# Antibody Fv designs against the iron donor protein CyaY

The target is the bacterial iron donor protein CyaY.

Target sequence: MDDAEFDHVARDELRNLEDAFEGIDPDEVEVSTSDGVLRLDLRDGTRIVINSHRAARQIWMAAVASAWHFDPAGEGVWRAPKTGEELRPTLQRLLQERIGLALSL

Starting Fv, numbered sequentially along each chain: VH: QVQLVQSGAEVKKPGSSVKVSCKASGYTFTSARIHWVRQAPGQGLEWMGVINPIFGSADYNQRFKGRVTITADESTSTAYMELSSLRSEDTAVYYCARRDAEIKAFAYWGQGTLVTVSS VL: DIVMTQTPLSLSVTPGQPASISCRSSRSVVSTDGTYLLHWYLQKPGQSPQLLIYKGSNRAIGVPDRFSGSGSGTDFTLKISRVEAEDVGVYYCSQILRSPRTFGQGTKLEIK

Folding the sequences together gives this model.
């Protein structure tokens, strides 16, 4: 996957994730995007940061003391190579665990 | 009991700044955001912005971006709204308000602070 | 911005008669969990706004049952079944789902 192709699929995923919070009460999750970084500020004080890393061909997500590195796995799926964890289900789990928010991604 | 107590009325000249305080009590200050709403004489309510005390981050009505700064001081449980480059149309009562977490509405309002801008 | 449009902007009502205030939003004010983030406030003369109806239809604590709220999606209504002298003031609808949070223009209720 070359730089242009990676940038396209990664940007699309970050945009899709941002759009998925449309209609969520901002007091539960405050969503912001700056310099290609998606930030989710949860009401319990948890900050989730999601961005792309071109050199690694990955999307990275960080929350509290945890970090995930996801490879593109086709068909809009992003998967951590070691654990098999997927970006969207992992984010859904974090939201449910931290603030009890049931969001379908 | 949740209380929001604001600073007293102010008279300001055009081009100056005003800083209104909102002291919160009766709850854990960082557990809720503080919003600012103003009302010009004879006019409706206008939302100005909000501060999240946990992150120190604020979100502003675009109409005021560049002139308004909202901050919070956790050590004193106080939020501040500063409006710069004042004009006569900034004459208004300025309110702070807090949502109730379960009701999700502004259940708690400060008493309001009249700011008069005149030469 | 979500524009909140109230009608009418002014009401003059004989005591004991009903009153109805409409609020229309330019976009849906329903969150993804189905919660209506649409609220009604009353500002009595010389006072701060006070919460009247929350989440479209729920009365705040201490609000008499002659007040009721209804609606869905983008169209909401506040009704007072029998207006009393203490109901004088300005009524505002508001939405808090999207930034900036916005209020309707207000509806001034007066007694004839």
């Amino acid at each position: 996957m070359d730089d242009a192709e990676f940038d396209h699929v990664a940007r699309d995923e970050l945009r899709n994730l941002e759009d998925a919070f449309e209609g969520i009460d901002p007091d539960e999750v405050e969503v912001s995007t700056s310099d290609g970084v998606l930030r989710l500020d949860l009401r319990d004080g948890t900050r989730i940061v999601i961005n792309s890393h071109r050199a690694a061909r990955q999307i990275w997500m960080a929350a509290v003391a945890s970090a995930w590195h996801f490879d593109p796995a086709g068909e809009g799926v992003w998967r951590a190579p070691k654990t098999g964890e997927e970006l969207r289900p992992t984010l859904q789990r974090l939201l449910q665990e931290r603030i009890g928010l049931a969001l379908s991604l | 009991q949740v209380q929001l107590v604001q600073s007293g009325a102010e008279v300001k000249k055009p081009g100056s700044s005003v800083k209104v305080s909102c002291k919160a009590s009766g709850y854990t200050f960082t557990s809720a955001r503080i919003h600012w709403v103003r009302q010009a004489p004879g006019q409706g309510l206008e939302w100005m912005g909000v501060i999240n005390p946990i992150f120190g981050s604020a979100d502003y009505n675009q109409r005021f971006k560049g002139r308004v700064t909202i901050t919070a001081d956790e050590s004193t449980s106080t939020a501040y709204m500063e409006l710069s480059s004042l004009r006569s149309e900034d004459t208004a009562v300025y309110y702070c308000a807090r949502r109730d977490a379960e009701i999700k509405a502004f259940a708690y309002w400060g008493q309001g602070t009249l700011v008069t801008v005149s030469s | 911005d979500i524009v909140m449009t109230q009608t009418p902007l002014s009401l003059s009502v004989t005591p004991g008669q009903p009153a109805s205030i409409s609020c229309r939003s330019s976009r849906s004010v329903v969150s993804t969990d189905g919660t209506y983030l649409l609220h009604w406030y009353l500002q009595k003369p010389g006072q701060s706004p006070q919460l009247l109806i929350y989440k479209g239809s729920n009365r705040a604590i201490g609000v008499p049952d002659r007040f009721s709220g209804s609606g869905s999606g983008t169209d909401f209504t506040l009704k007072i079944s029998r207006v009393e002298a203490e109901d004088v003031g300005v009524y505002y609808c508001s939405q808090i789902l999207r930034s900036p949070r916005t209020f309707g223009q207000g509806t001034k209720l007066e007694i004839k």

Every verdict on binding here is computed from a predicted structure, and nothing is measured.

## The light-chain loops and heavy CDR-H2

The first design makes the change light L97F, in CDR-L3, and ranks worse than the start. Light L97 rests against target G23, a loop residue whose lack of a side chain lets a neighbour approach the backbone closely. With phenylalanine, the complex cannot be modelled with confidence. The rigid ring may fit this spot less well than leucine does. The starting Fv remains the working design.

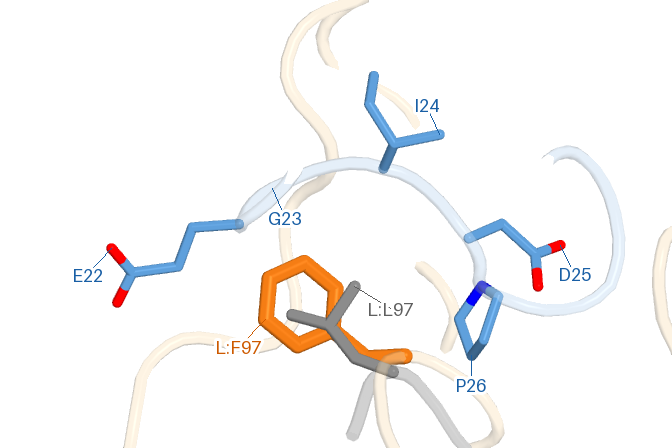
Light L97F is shown beside target E22 to P26, with the old side chain in gray, the new one in orange and target residues in blue. Throughout, dashed lines are the polar contacts of just the one model drawn; a bond that most other predictions lack is treated as absent in the text.

Heavy S57G, in CDR-H2, comes together with light R27K, in CDR-L1, and predicted affinity rises sharply. Heavy S57 only grazes target E30 and D41, and the glycine has similarly faint contact with target D41 and R47. Light R27 forms a salt bridge with target E22, whereas the lysine has no consistent partner in this model.

The gains lie elsewhere. Heavy R33 trades its salt bridge with target E30 for a hydrogen bond to the backbone of target D41. Target E30 now pairs with light R101 and lies against heavy D59, while heavy F55 loses its packing on target D41 and R47. Glycine's flexibility may let the Fv settle differently, but neither change is tested alone. Both enter the working design.

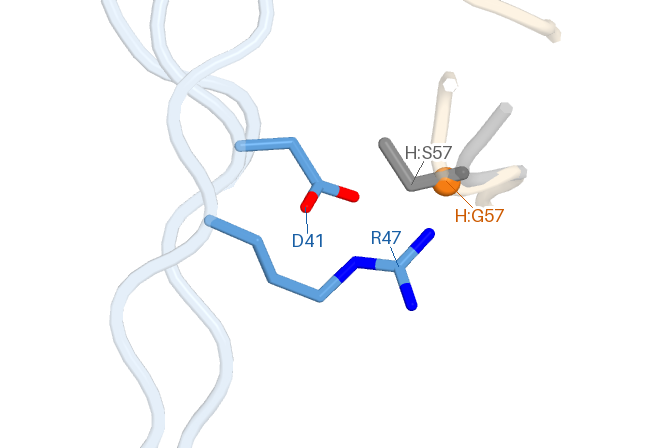
Heavy S57G is shown near target D41 and R47, with the old binder laid onto the new pose.

With light L97D and light R98T, both in CDR-L3, the next design ranks far worse. The changes remove the leucine on target G23 and the arginine that both lies along target E22 and pairs with its charge. No reliable pose emerges. Adding a carboxylate while removing a positive charge plausibly suits this acidic surface poorly, though the two effects cannot be separated. Neither change is kept.

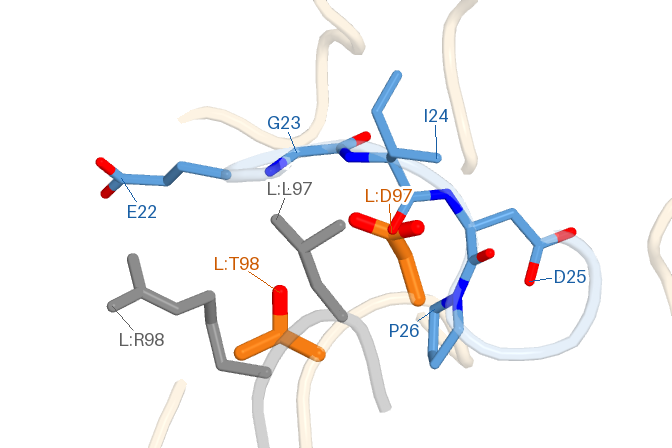
Light L97D and light R98T are shown with target E22 to P26.

Light K27F and light L97H are tried together, and predicted affinity falls steeply. Light K27 has no stable contact to lose, while light L97 again gives up its place against target G23. The new pose is too uncertain to read. A poorly fitting ring at light 97 would echo the phenylalanine result, but the lost charge at light 27 may also count. The working design is unchanged.

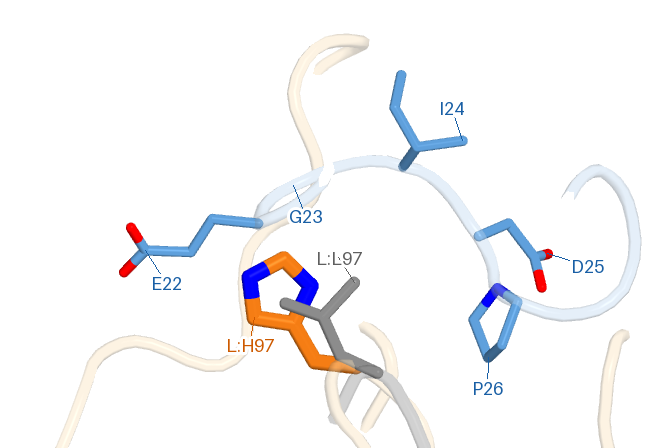
Light L97H is shown by target E22 to P26, with the variant laid onto the earlier design's pose.

A design combining light S31H, in CDR-L1, with light L97Y ranks far worse and is set aside. Both original residues face target G23, the serine only lightly, and the variant has no dependable pose. Two larger side chains may crowd a place where the chains run close, since light T32 bonds backbone to backbone with target G23 in the starting model.

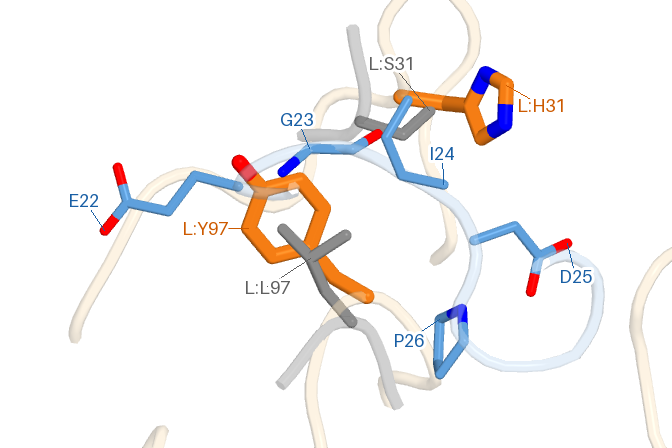
Light L97Y and light S31H are shown alongside target E22 to P26.

## Around target D25, P26 and E30

When light K27E accompanies light R101L, in CDR-L3, predicted affinity falls a long way. Light R101 lies against target P26 and forms a salt bridge with target E30. Leucine could offer nonpolar contact but cannot pair with a carboxylate, and glutamate at light 27 adds negative charge facing an acidic target. These explanations are inferences, because the variant cannot be placed reliably. Both changes are dropped.

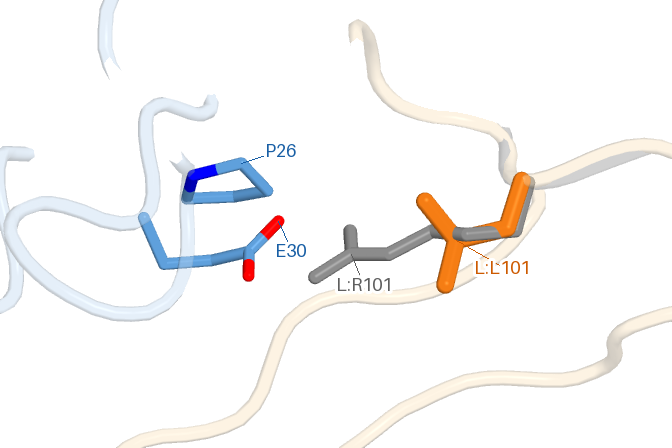
Light R101L is shown with target P26 and E30, with the variant laid onto the earlier design's pose.

Heavy K104A, in CDR-H3, and light S99I, in CDR-L3, give a design that ranks far worse. In the working design, heavy K104 pairs with target D25 and light S99 just brushes target E30. Alanine cannot make the salt bridge, and isoleucine would put a branched hydrocarbon near a carboxylate. Without a trustworthy pose, either could be responsible, and neither is carried forward.

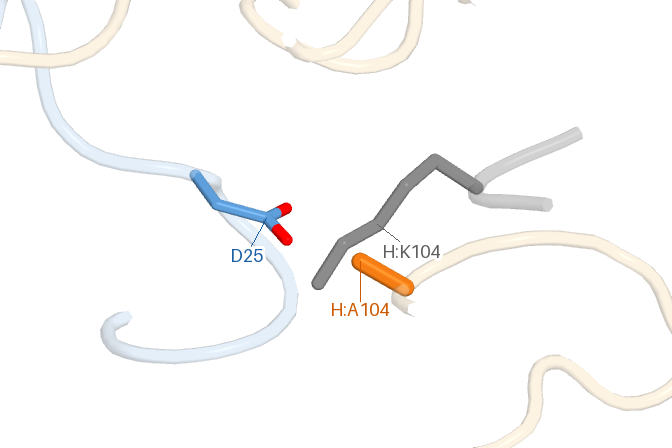
Heavy K104A is shown next to target D25.

The single change heavy D59S, in CDR-H2, leaves predicted affinity about level. The aspartate sits against target E30, bringing like charges together, and serine keeps the contact without the repulsion. The backbone of heavy A58 gains a hydrogen bond to target R39. However, heavy R33 loses its bond to the backbone of target D41, and heavy I54 comes away from target G45. The gains and losses may cancel, and the working design retains heavy D59.

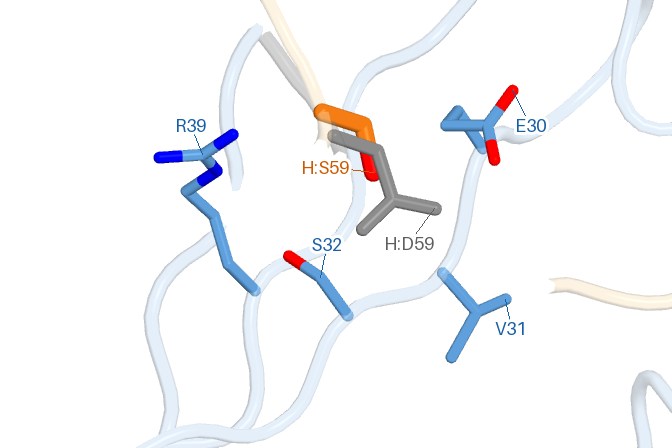
Heavy D59S is shown with target E30, V31, S32 and R39.

Next come heavy V50I, in CDR-H2, and light R101I, and the design ranks far worse. Both original residues meet target E30, the valine by packing and the arginine by a salt bridge. The variant's contacts cannot be assigned with confidence. As with light R101L, the lost charge pair is a likely cause, although extra bulk at heavy 50 may contribute. The working design stays as it is.

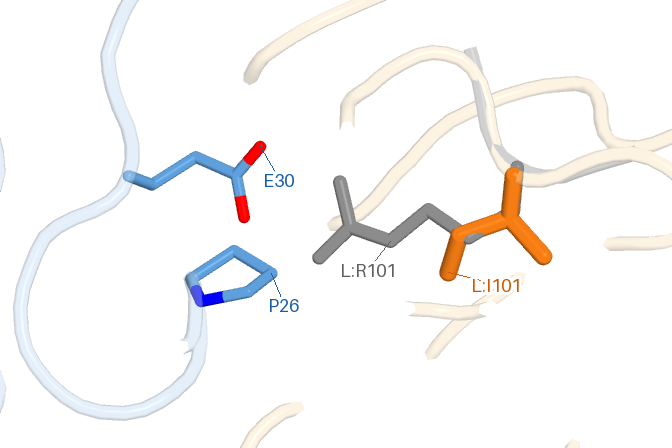
Light R101I is shown near target P26 and E30, with the variant laid onto the earlier design's pose.

## The heavy-chain loops

Heavy F55Q, in CDR-H2, is paired with heavy E102T, in CDR-H3, and predicted affinity rises. By this stage heavy F55 only skims target R47, whereas the glutamine settles against target G45. Heavy 102 makes no lasting contact as either residue, but removing its negative charge could ease longer-range repulsion from the target. Either effect may explain the gain, and both changes join the working design.

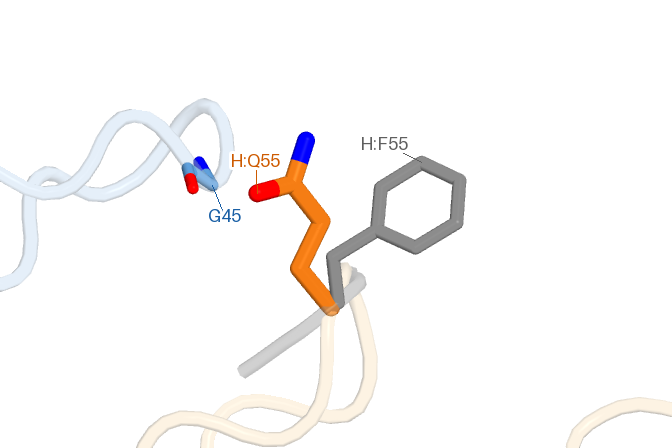
Heavy F55Q is shown beside target G45.

A design with heavy I54V, in CDR-H2, and heavy R99K, in CDR-H3, ranks far worse. Valine still touches target D44 and G45, and lysine preserves the salt bridges to target D25 and D27. Elsewhere, heavy R33 loses a hydrogen bond to the backbone of target P26, and heavy V50 leaves target E30. New salt bridges join heavy K104 to target E28 and light R101 to target D27. These contacts do not explain so large a fall. The pair is not kept, and it shows that chemically conservative changes can be costly.

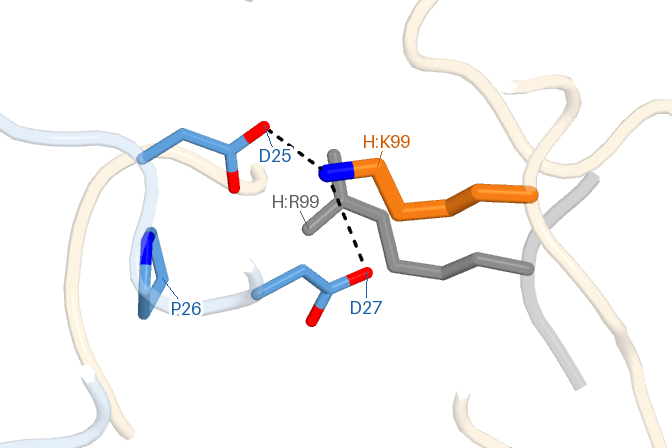
Heavy R99K is shown with target D25, P26 and D27.

Heavy Q55G, made alone, ranks better. The glutamine's contact with target G45 gives way to a hydrogen bond from the glycine backbone to target R47. A side chain therefore seems unnecessary here, and glycine may let the loop turn its backbone toward the arginine. The working design now carries heavy G55.

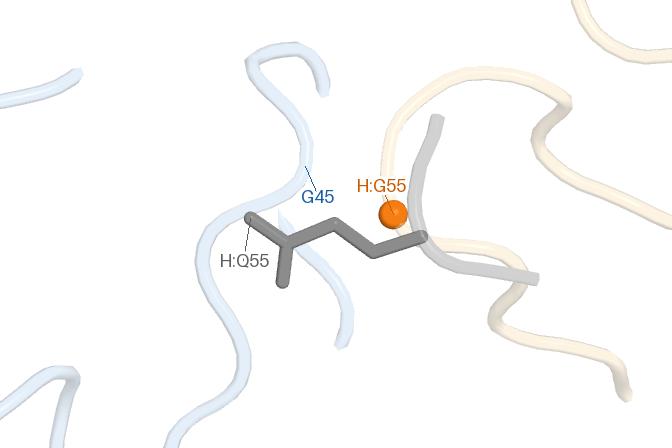
Heavy Q55G is shown near target G45.

With heavy R33Y, in CDR-H1, predicted affinity falls. The arginine forms salt bridges with target D27 and D41 and hydrogen bonds to the backbones of target P26, D27 and D41. Of its contacts, tyrosine retains only the packing and backbone bond at target D27. Heavy N52 also loses its bond to target D41, and heavy V50 and I54 lose contact with target E30 and D44, respectively.

New hydrogen bonds, from heavy N52 to the backbone of target R43 and from the backbone of heavy A58 to target R39, apparently do not compensate. Arginine's charged, branching tip can serve several acceptors at once, as a tyrosine hydroxyl cannot. Heavy R33 stays.

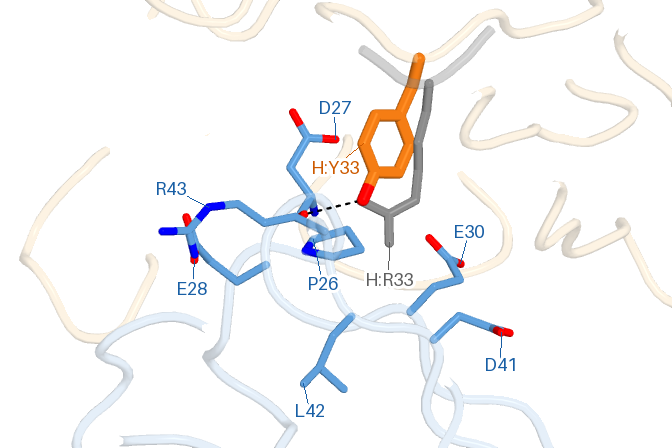
Heavy R33Y is shown among target P26, D27, E28, E30, D41, L42 and R43.

## Along target E22 to S32

Light L37V, in CDR-L1, and light R101W produce a design that ranks far worse. The shorter valine no longer reaches target D25. Tryptophan keeps the contact with target P26 but forfeits the salt bridge to target E30. Heavy N52 gains packing on target D41, and heavy K104 gains contacts with target D25 and D27, without rescuing the design. Nonpolar contact alone seems insufficient at light 101, though the loss at light 37 may matter too. Neither change is adopted.

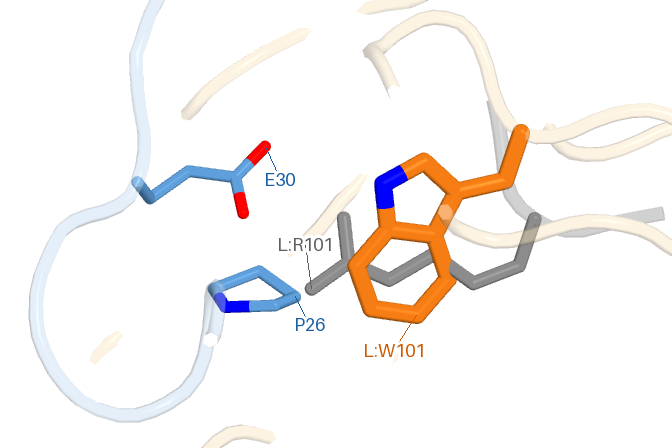
Light R101W is shown against target P26 and E30.

Heavy S31L, in CDR-H1, together with light S31R leaves the ranking essentially unchanged. Heavy S31 has only marginal contact with target R43, and the leucine finds no regular partner. The new light R31 lies against target D25 and pairs with its charge, while heavy K104 gains a salt bridge to target D27. In exchange, light L37 loses target D25 and light L97 loses target G23. The new charge pairs may simply offset the lost packing, and the working design keeps both serines.

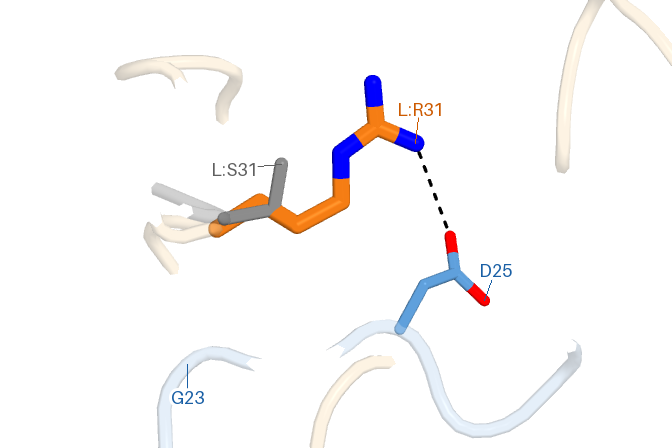
Light S31R is shown with target G23 and D25.

For heavy D59R combined with light R98H, predicted affinity holds roughly steady. Heavy R59 turns the like-charge contact with target E30 into a salt bridge, touches target S32 and bonds to the backbone of target V31. Heavy N52 also gains a bond to the backbone of target R43. Meanwhile, light H98 scarcely reaches target E22, where the arginine had a salt bridge. Heavy R33 lets go of target D41, and heavy V50 of target E30. A gain at one site may mask a loss at the other, but the changes are not tested separately, and neither is retained.

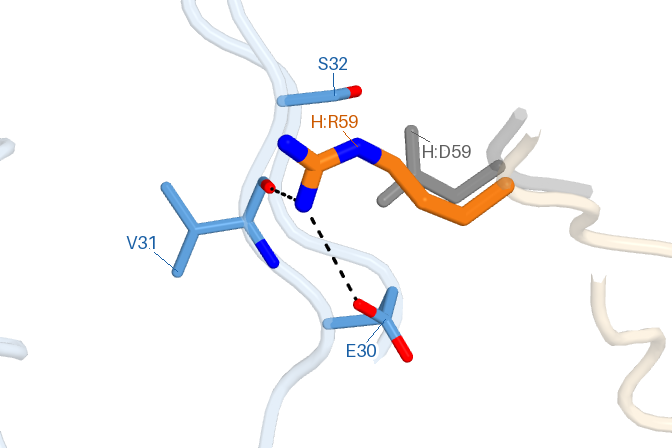
Heavy D59R is shown alongside target E30, V31 and S32.

Light S31N on its own ranks worse. Where serine lightly touches target G23, asparagine makes a hydrogen bond to the backbone of target D25, and light L37 loses its packing on that residue. The same packing disappears in the design with light R31, which suggests that longer side chains here compete with the leucine. A neutral hydrogen bond may repay that loss less well than a salt bridge. Light S31 remains.

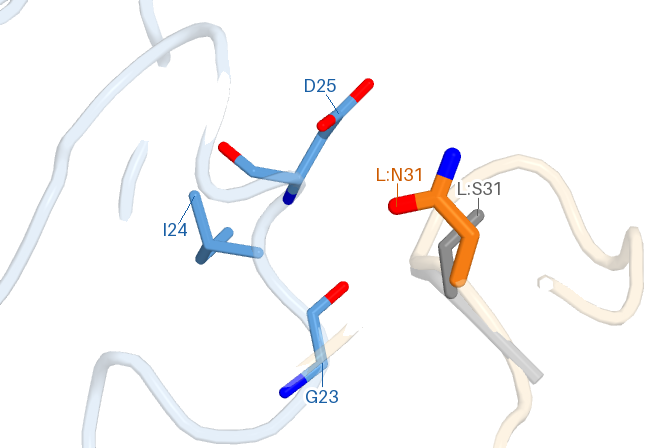
Light S31N is shown beside target G23, I24 and D25.

## The whole interface

The best design overall is the one obtained with heavy Q55G. It differs from the start by heavy F55G, S57G and E102T and by light R27K. It ranks far better than the start and has a confidently predicted interface, in which light K27 does form a salt bridge with target E22.

Final Fv: VH: QVQLVQSGAEVKKPGSSVKVSCKASGYTFTSARIHWVRQAPGQGLEWMGVINPIGGGADYNQRFKGRVTITADESTSTAYMELSSLRSEDTAVYYCARRDATIKAFAYWGQGTLVTVSS VL: DIVMTQTPLSLSVTPGQPASISCRSSKSVVSTDGTYLLHWYLQKPGQSPQLLIYKGSNRAIGVPDRFSGSGSGTDFTLKISRVEAEDVGVYYCSQILRSPRTFGQGTKLEIK

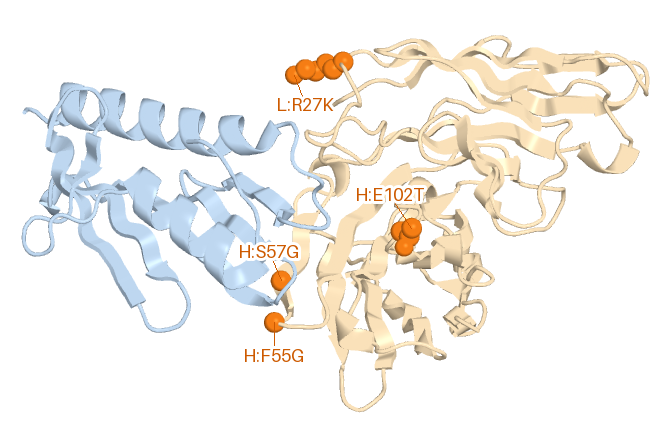
The whole final complex is shown with the target in pale blue, the binder in pale orange and the side chains that differ from the start as orange spheres.

The predictions favor a binder that meets this acidic face of CyaY with well-placed arginines. Heavy R33 engages target D27, D41 and the nearby backbone, heavy R99 meets target D25 and D27, light R101 spans target P26 and E30, and light R98 pairs with target E22. Only heavy R33 is tested in isolation, although every design that replaces light R101 ranks far worse. Additional salt bridges bring no clear predicted benefit when existing contacts are lost alongside them.

Around these charges, the predictions favor close backbone approach and side chains of modest size. In CDR-H2, that means glycine at heavy 55 and possibly heavy 57, with heavy V50 against target E30, heavy N52 bonding to target D41 and L42, and heavy I54 on target D44 and G45. On the light chain, it means a small serine at 31, T32 against target G23 and I24, and leucines at 37 and 97 on target D25 and G23. The changes to avoid are rings or an acid at light 97, neutral replacements for heavy R33 or light R101, the combination of heavy I54V and R99K, and those that take light L37 off target D25.